Designing a minibinder against decarboxylase TpcK

The binder covered a mostly helical surface of decarboxylase TpcK, from leotiomyceta. Tyrosine, valine, proline and methionine formed a nonpolar patch there, beside a tryptophan and a histidine, with charged and largely acidic side chains around them.

Target sequence: MGESSRKPSRYLCLTICGYRKPGMSEEDYRRYMTEVSAPMTKDLMVKYGVKRWTMVHNTTATRALMAELCDSQMTNVVDFDCFSQVVFESLEDYKRMKQDPWYKEHLFHDHENFADTKKSMMTIGWIEEFVRQGVAVDGMDN

Starting binder: GLSARVRRAEREALAEARARAAAAASDDDDDGSSGESQRTFALRYFLLRLKQKLEKMGVSLEEIREVFREVMRENQ

Here is the predicted structure of the unmutated complex.
């Protein structure tokens, strides 16, 4: 399998496991995030070096699909509403983005419009990519 | 005051936000959403569309922030 993968690029991935704001329907939650929050934010993320930003929405329909996949080896499923994943090389660049006047004025409080911040959880880890758009790859940069 | 070009962008963004909010409301059952959620969606969608239109006109993000302050002040 190729020697080209010995030094993968080191990319961090911030994952927010989000719960929707109390009283907000799952359709309104998804609509707000995809049609308002993400479009309002994504250019700033590009400015500060974000490589990828994705959201996975766990809806009633997809939870039913999860039941078809459970087996005796893996039986536990999560109950949060969204995986939001932001990929970057520099934590310091990400921190500088949060200090940008646009972020402070228009994005910082936006979480209050869709998220239950008391329940939502975060983690940060290393990301590796092996298939991109149907093609096998050897990391984030190839 | 904001220029006539910026005011046109503002009117267009407002019209688009009202149309999108109306379409979103017609797709949902009446019992599925709060009025606050719908008003927030409409306001933030308006600001998004205004930002995008101003960017296409070559307005810097710093100037867009100033436009937003004026527009928001006018709606107090």
């Amino acid at each position: 399998m190729g020697e080209s993968s010995r030094k993968p690029s080191r990319y961090l991935c911030l994952t927010i496991c989000g719960y929707r704001k109390p009283g907000m329907s799952e359709e309104d939650y998804r609509r707000y995030m995809t049609e308002v929050s993400a479009p309002m934010t994504k250019d700033l993320m590009v400015k500060y070096g974000v490589k990828r930003w994705t959201m996975v929405h766990n809806t009633t329909a997809t939870r039913a699909l999860m039941a078809e996949l459970c087996d005796s080896q893996m039986t536990n499923v999560v109950d949060f509403d969204c995986f939001s994943q932001v990929v970057f090389e520099s934590l310091e660049d990400y921190k500088r983005m949060k200090q940008d006047p646009w972020y402070k004025e228009h994005l910082f409080h936006d979480h209050e419009n869709f998220a239950d911040t008391k329940k939502s959880m975060m983690t940060i880890g290393w990301i590796e990519e092996f298939v991109r758009q149907g093609v096998a790859v050897d990391g984030m940069d190839n | 005051g904001l220029s006539a070009r910026v005011r046109r962008a503002e009117r267009e963004a407002l019209a688009e936000a009202r149309a999108r909010a109306a379409a979103a409301a017609s797709d949902d059952d009446d019992d599925g959403s709060s009025g606050e959620s719908q008003r927030t969606f409409a306001l933030r969608y308006f600001l998004l569309r205004l930002k995008q239109k101003l960017e296409k006109m070559g307005v810097s993000l710093e100037e867009i922030r100033e436009v937003f302050r004026e527009v928001m002040r006018e709606n107090q």

The binder's second helix laid Phe41, Arg44, Tyr45 and Leu48 across the patch. Its third helix covered the target's Trp102 and His106, and its first reached the target's Arg31 and Glu35. All structures and outcomes were computed rather than measured, with binding predicted from a model's assessment of the interface. Each step made substitutions in the parent sequence, the best binder up to that point.

Step 1. Aspartate in place of Ser37, arginine in place of Gln38 and isoleucine in place of Thr40, all in helix 2, ranked better. Ser37 had only grazed the target, whereas Asp37 formed a salt bridge with target Lys21, a plausible source of the gain. Ile40 rested against target Asn113 as threonine had, and Arg38 found no lasting partner. All three entered the parent sequence.

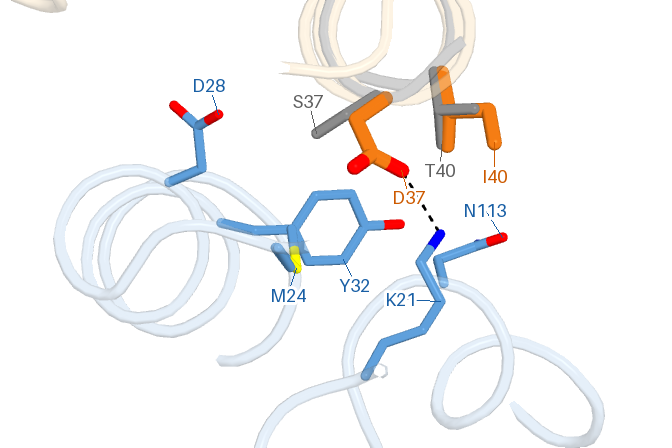
Isoleucine in place of Thr40 and aspartate in place of Ser37, old side chains gray and new orange, with target Lys21, Met24, Asp28, Tyr32 and Asn113 in blue. Each close-up shows one of several predicted models, with close polar atoms joined by dashes; the description keeps to bonds found in a majority of the models.

Step 2. Glutamine in place of Asp27 in the loop and lysine in place of Arg69 in helix 3 left the ranking about level. Position 27 remained peripheral. Lys69 lost arginine's salt bridge to target Glu105 but kept a positive charge nearby, which may have sufficed.

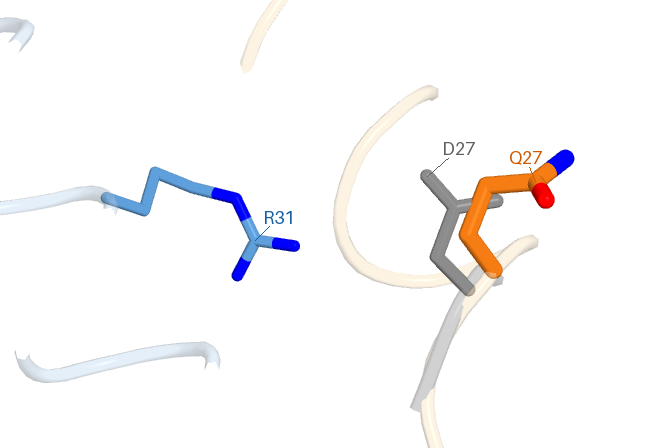
Glutamine in place of Asp27, with target Arg31.

Step 3. With valine in place of Leu47 in helix 2 and lysine in place of Arg69, predicted binding hardly changed. Valine sat more snugly against target Met40, but the salt bridges from binder positions 69 and 51 to target Glu105 and Asp43 disappeared, as did the contact of binder Arg44 with target Val36. Gains and losses may have cancelled.

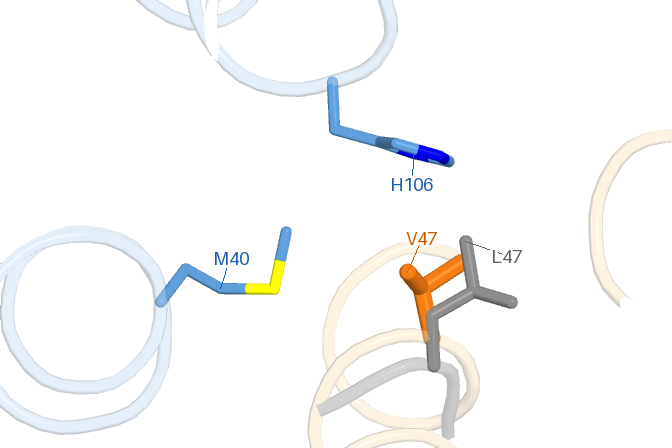
Valine in place of Leu47, with target Met40 and His106.

Step 4. Histidine in place of Ser33 in the loop, with histidine in place of Arg65 and tyrosine in place of Phe68 in helix 3, ranked far worse. Arg65 had lain along target Pro101 and Trp102 and paired with Glu105. His65 gained a hydrogen bond to target His106 but lost the salt bridge and the proline contact, possibly a poor trade. Tyr68 kept phenylalanine's partners, and position 33 stayed marginal.

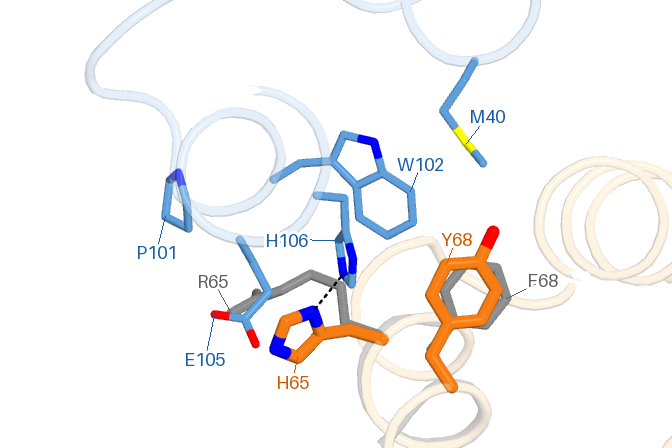
Histidine in place of Arg65 and tyrosine in place of Phe68, with target Pro101, Trp102, Glu105 and His106.

Step 5. Histidine in place of Leu61, alanine in place of Arg65 and tyrosine in place of Phe68, all in helix 3, made binding less likely, by the model. His61 only brushed target Trp102, which leucine had pressed against, and Ala65 reached neither Pro101 nor Glu105 on the target. Either loss, or the added tyrosine hydroxyl, could have contributed.

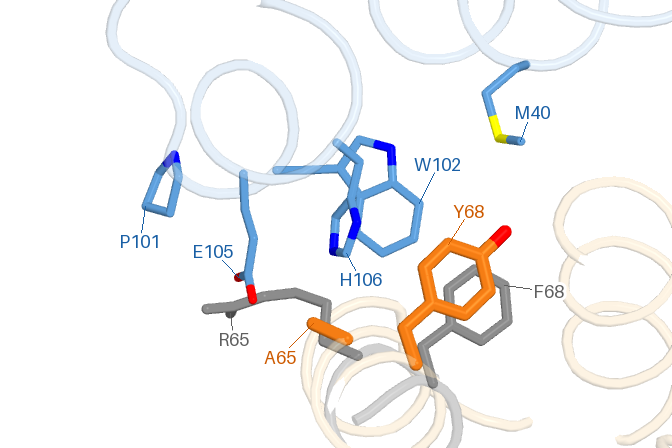
Alanine in place of Arg65 and tyrosine in place of Phe68, with target Pro101, Trp102, Glu105 and His106.

Step 6. Asparagine in place of both Asp27 and Arg69 ranked worse. Neither new side chain held a contact, and the salt bridge to target Glu105 was gone. Since glutamine and lysine had been tolerated at these positions, losing the positive charge at 69 seemed the likelier cause.

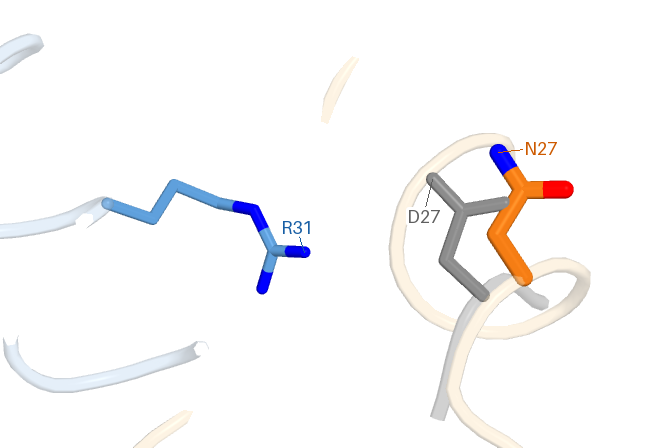
Asparagine in place of Asp27, with target Arg31.

Step 7. The model judged binding less likely with phenylalanine in place of Leu61, lysine in place of Arg65 and leucine in place of Phe68. All three still met target Trp102, but Lys65 lost target Pro101 and Glu105. This suggested that charge alone could not replace arginine's longer reach and flat guanidinium group.

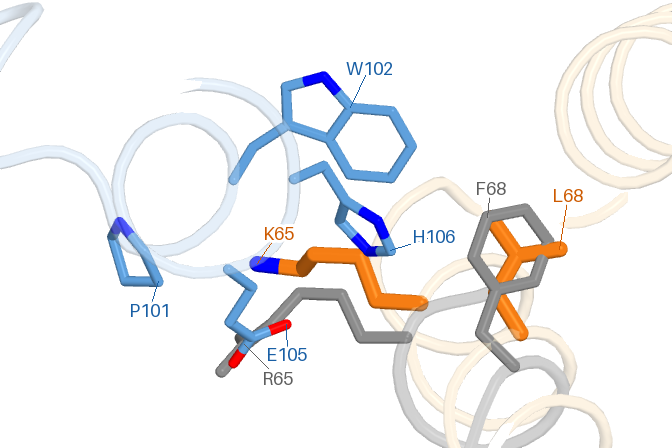
Lysine in place of Arg65 and leucine in place of Phe68, with target Pro101, Trp102, Glu105 and His106.

Step 8. Isoleucine in place of Ala24 in helix 1 and leucine in place of Phe68 ranked better, and both joined the parent sequence. Isoleucine leaned on target Arg31 as alanine had, perhaps burying more of its hydrocarbon stem. Leu68 retained target Trp102 and His106 without an aromatic ring. Elsewhere, binder Phe41 gained contact with target Glu35, and binder Arg38 approached the like charge of target Arg31. Neither substitution could be credited alone.

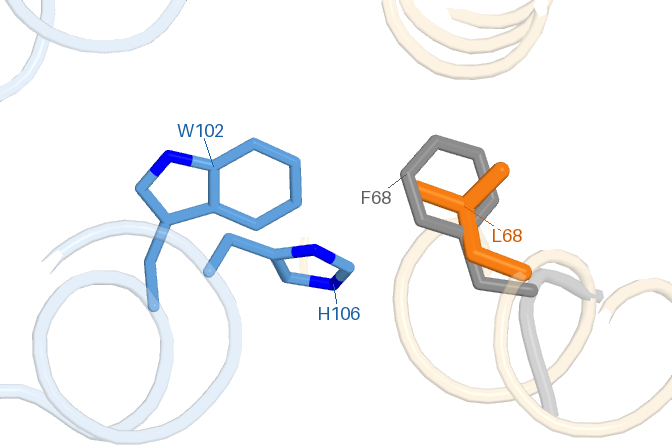
Leucine in place of Phe68, with target Trp102 and His106.

Step 9. Lysine in place of Arg20 in helix 1 and leucine in place of Phe41 in helix 2 made binding far less likely, by the model, which could no longer place the binder reliably. Arg20 had formed a salt bridge with target Glu35, while Phe41 had nestled among target Arg31, Tyr32, Glu35 and Val36. Although charge and hydrophobicity were conserved, the smaller side chains may have fitted poorly.

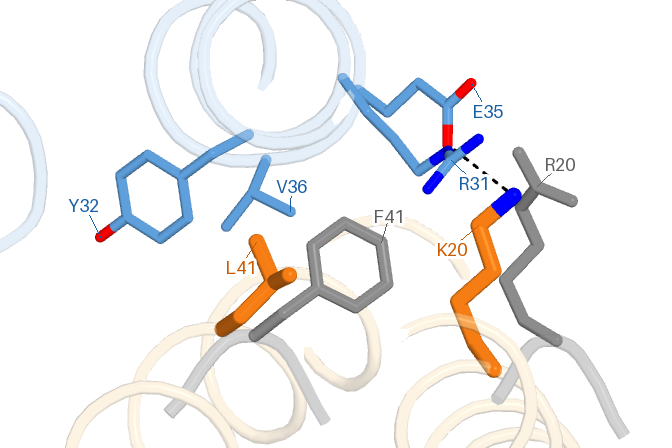
Leucine in place of Phe41 and lysine in place of Arg20, with target Arg31, Tyr32, Glu35 and Val36.

Step 10. Glutamate in place of Ala23 in helix 1 and serine in place of Gly35 in helix 2 ranked about the same. Neither position engaged the target before or after, consistent with that tolerance.

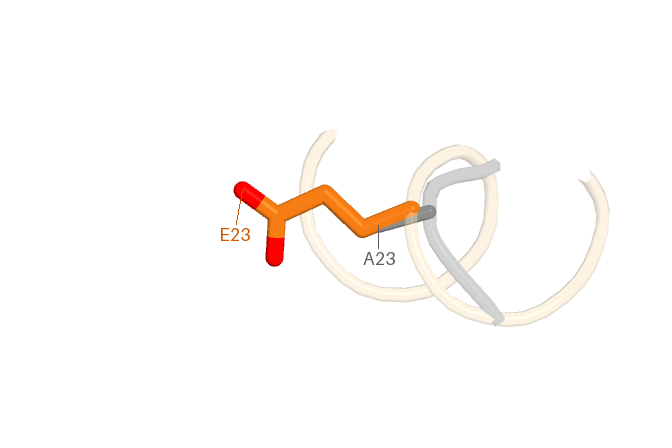
Glutamate in place of Ala23, with no target residue near enough to draw.

Step 11. Glutamate in place of both Asp27 and Leu61 left predicted binding essentially unchanged. Position 61 exchanged nonpolar contact with target Trp102 for a salt bridge to target Lys47, apparently an even trade. Position 27 stayed free, while neighbouring binder Asp28 paired with target Arg31 but also neared the target's acidic Glu27 and Asp28.

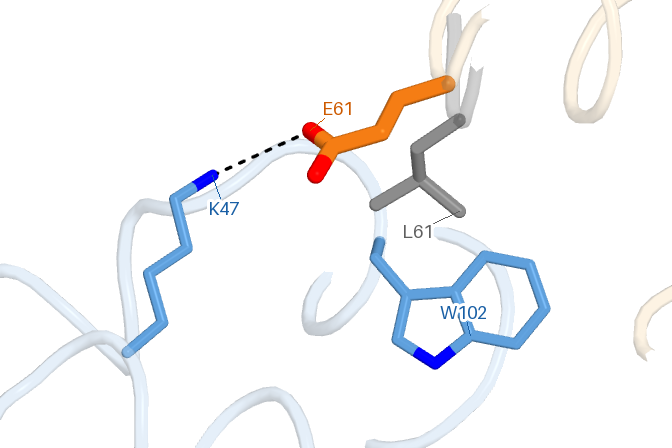
Glutamate in place of Leu61, with target Lys47 and Trp102.

Step 12. Asparagine in place of Phe41 and tryptophan in place of Arg69 ranked far worse. No dependable arrangement of the complex emerged. The parent's contacts suggested why: a small polar amide had replaced the ring on the nonpolar patch, and a bulky neutral group had replaced a charged partner of target Glu105.

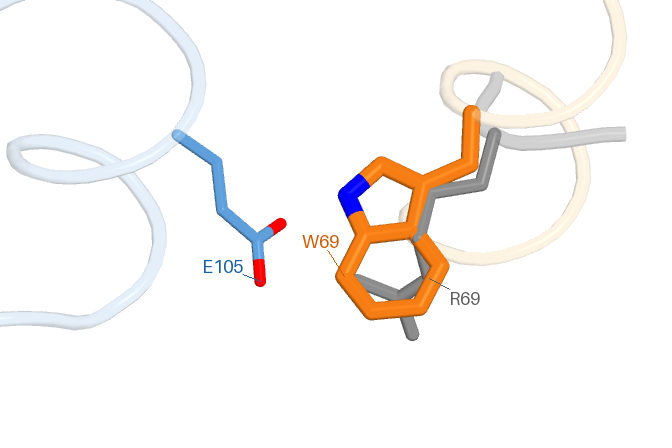
Tryptophan in place of Arg69, overlaid on the parent's pose, with target Glu105.

Step 13. With glutamine in place of Glu55 in helix 2 and glutamate in place of Leu61, the ranking held steady. Gln55 replaced a like-charge approach to target Asp43 with a hydrogen bond, and Glu61 again left target Trp102 for Lys47. Relieving the apparent repulsion brought no net benefit.

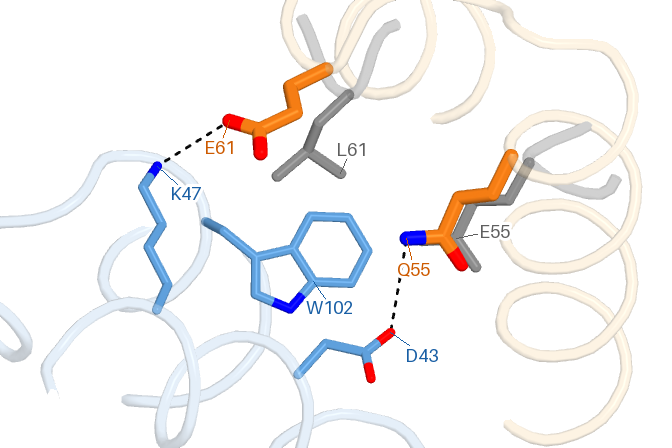
Glutamine in place of Glu55 and glutamate in place of Leu61, with target Asp43, Lys47 and Trp102.

Step 14. Methionine in place of Phe46 and glutamine in place of Glu55 in helix 2, with glutamate in place of Met72 in helix 3, ranked worse. Gln55 merely skimmed target Asp43, and position 72 lost a faint contact with target His106, changes that hardly explained the decline. Position 46 had no lasting target contact either way, so its ring may have supported the binder's own fold.

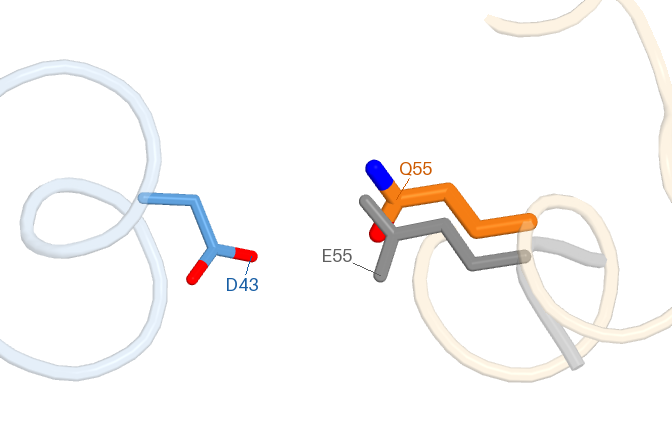
Glutamine in place of Glu55, with target Asp43.

Step 15. Glutamate in place of both Leu61 and Met72, with isoleucine in place of Val67, all in helix 3, left binding about as likely, by the model. Glu61 again paired with target Lys47, Ile67 stayed off the interface, and Glu72 grazed target His106 as methionine had. Binder Arg44 gained contact with target Met40. Tolerance of Glu72 here pointed tentatively to position 46 in the previous step.

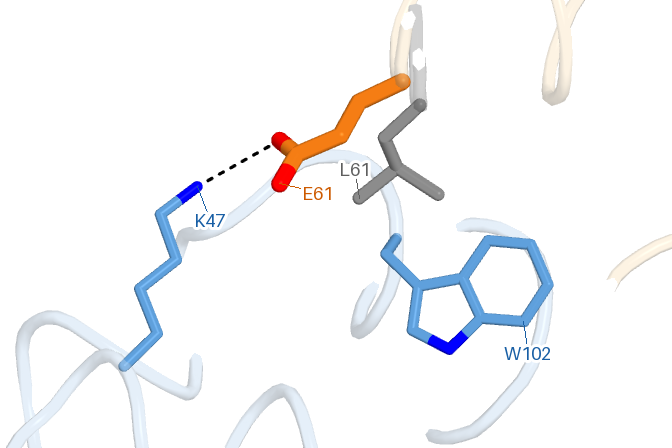
Glutamate in place of Leu61, with target Lys47 and Trp102.

Step 16. Asparagine in place of both Arg20 and Arg44, with arginine in place of Asp30 in the loop, ranked far worse and left the binder's placement uncertain. Arg44 had rested on target Tyr32, hydrogen-bonded to the backbone of His106 and paired with Asp110. Short, neutral asparagine probably could reproduce neither that network nor the bridge from Arg20 to target Glu35. Asp30 had held no contact.

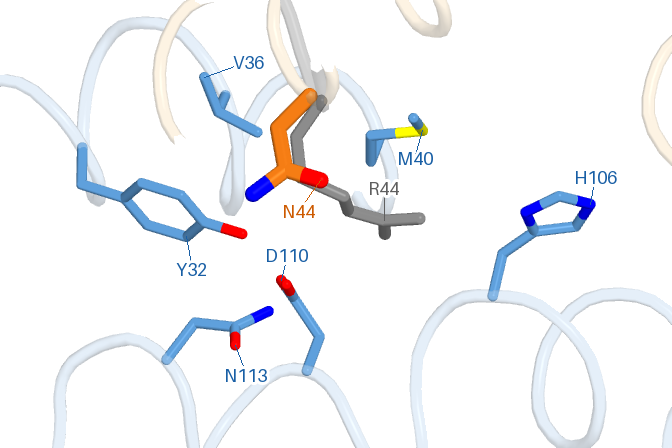
Asparagine in place of Arg44, overlaid on the parent's pose, with target Tyr32, Val36, His106 and Asp110.

The best design came from step 8 and carried Ile24, Asp37, Arg38, Ile40 and Leu68. It ranked far better than the start. In its confidently predicted interface, binder Arg38 formed a salt bridge with target Asp28, and binder Ser33 hydrogen-bonded to target Ser25 and Asp28.

Final binder: GLSARVRRAEREALAEARARAAAIASDDDDDGSSGEDRRIFALRYFLLRLKQKLEKMGVSLEEIREVLREVMRENQ

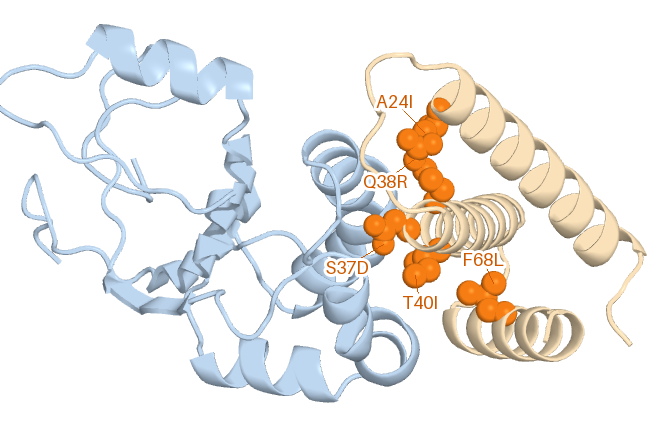
The final complex, target pale blue and binder pale orange, with side chains that differ from the start as orange spheres.

The predictions favored a binder anchored by helix 2, with an aromatic ring at 41 against target Tyr32 and Val36 and arginine at 44 reaching target Asp110. They also favored arginines at 20 and 65, facing target Glu35 and Glu105, and a positive charge at 69. The gains came with Asp37 near target Lys21, alongside Arg38 and Ile40, and with branched nonpolar side chains at 24 and 68. Position 61 accepted either leucine against target Trp102 or glutamate toward target Lys47. Because substitutions always came in groups, these assignments remained inferences. The changes to avoid, by the model, were shrinking Phe41, replacing the arginines at 20, 44 or 65, and neutralizing position 69, with weaker warnings against tyrosine at 68 and losing Phe46.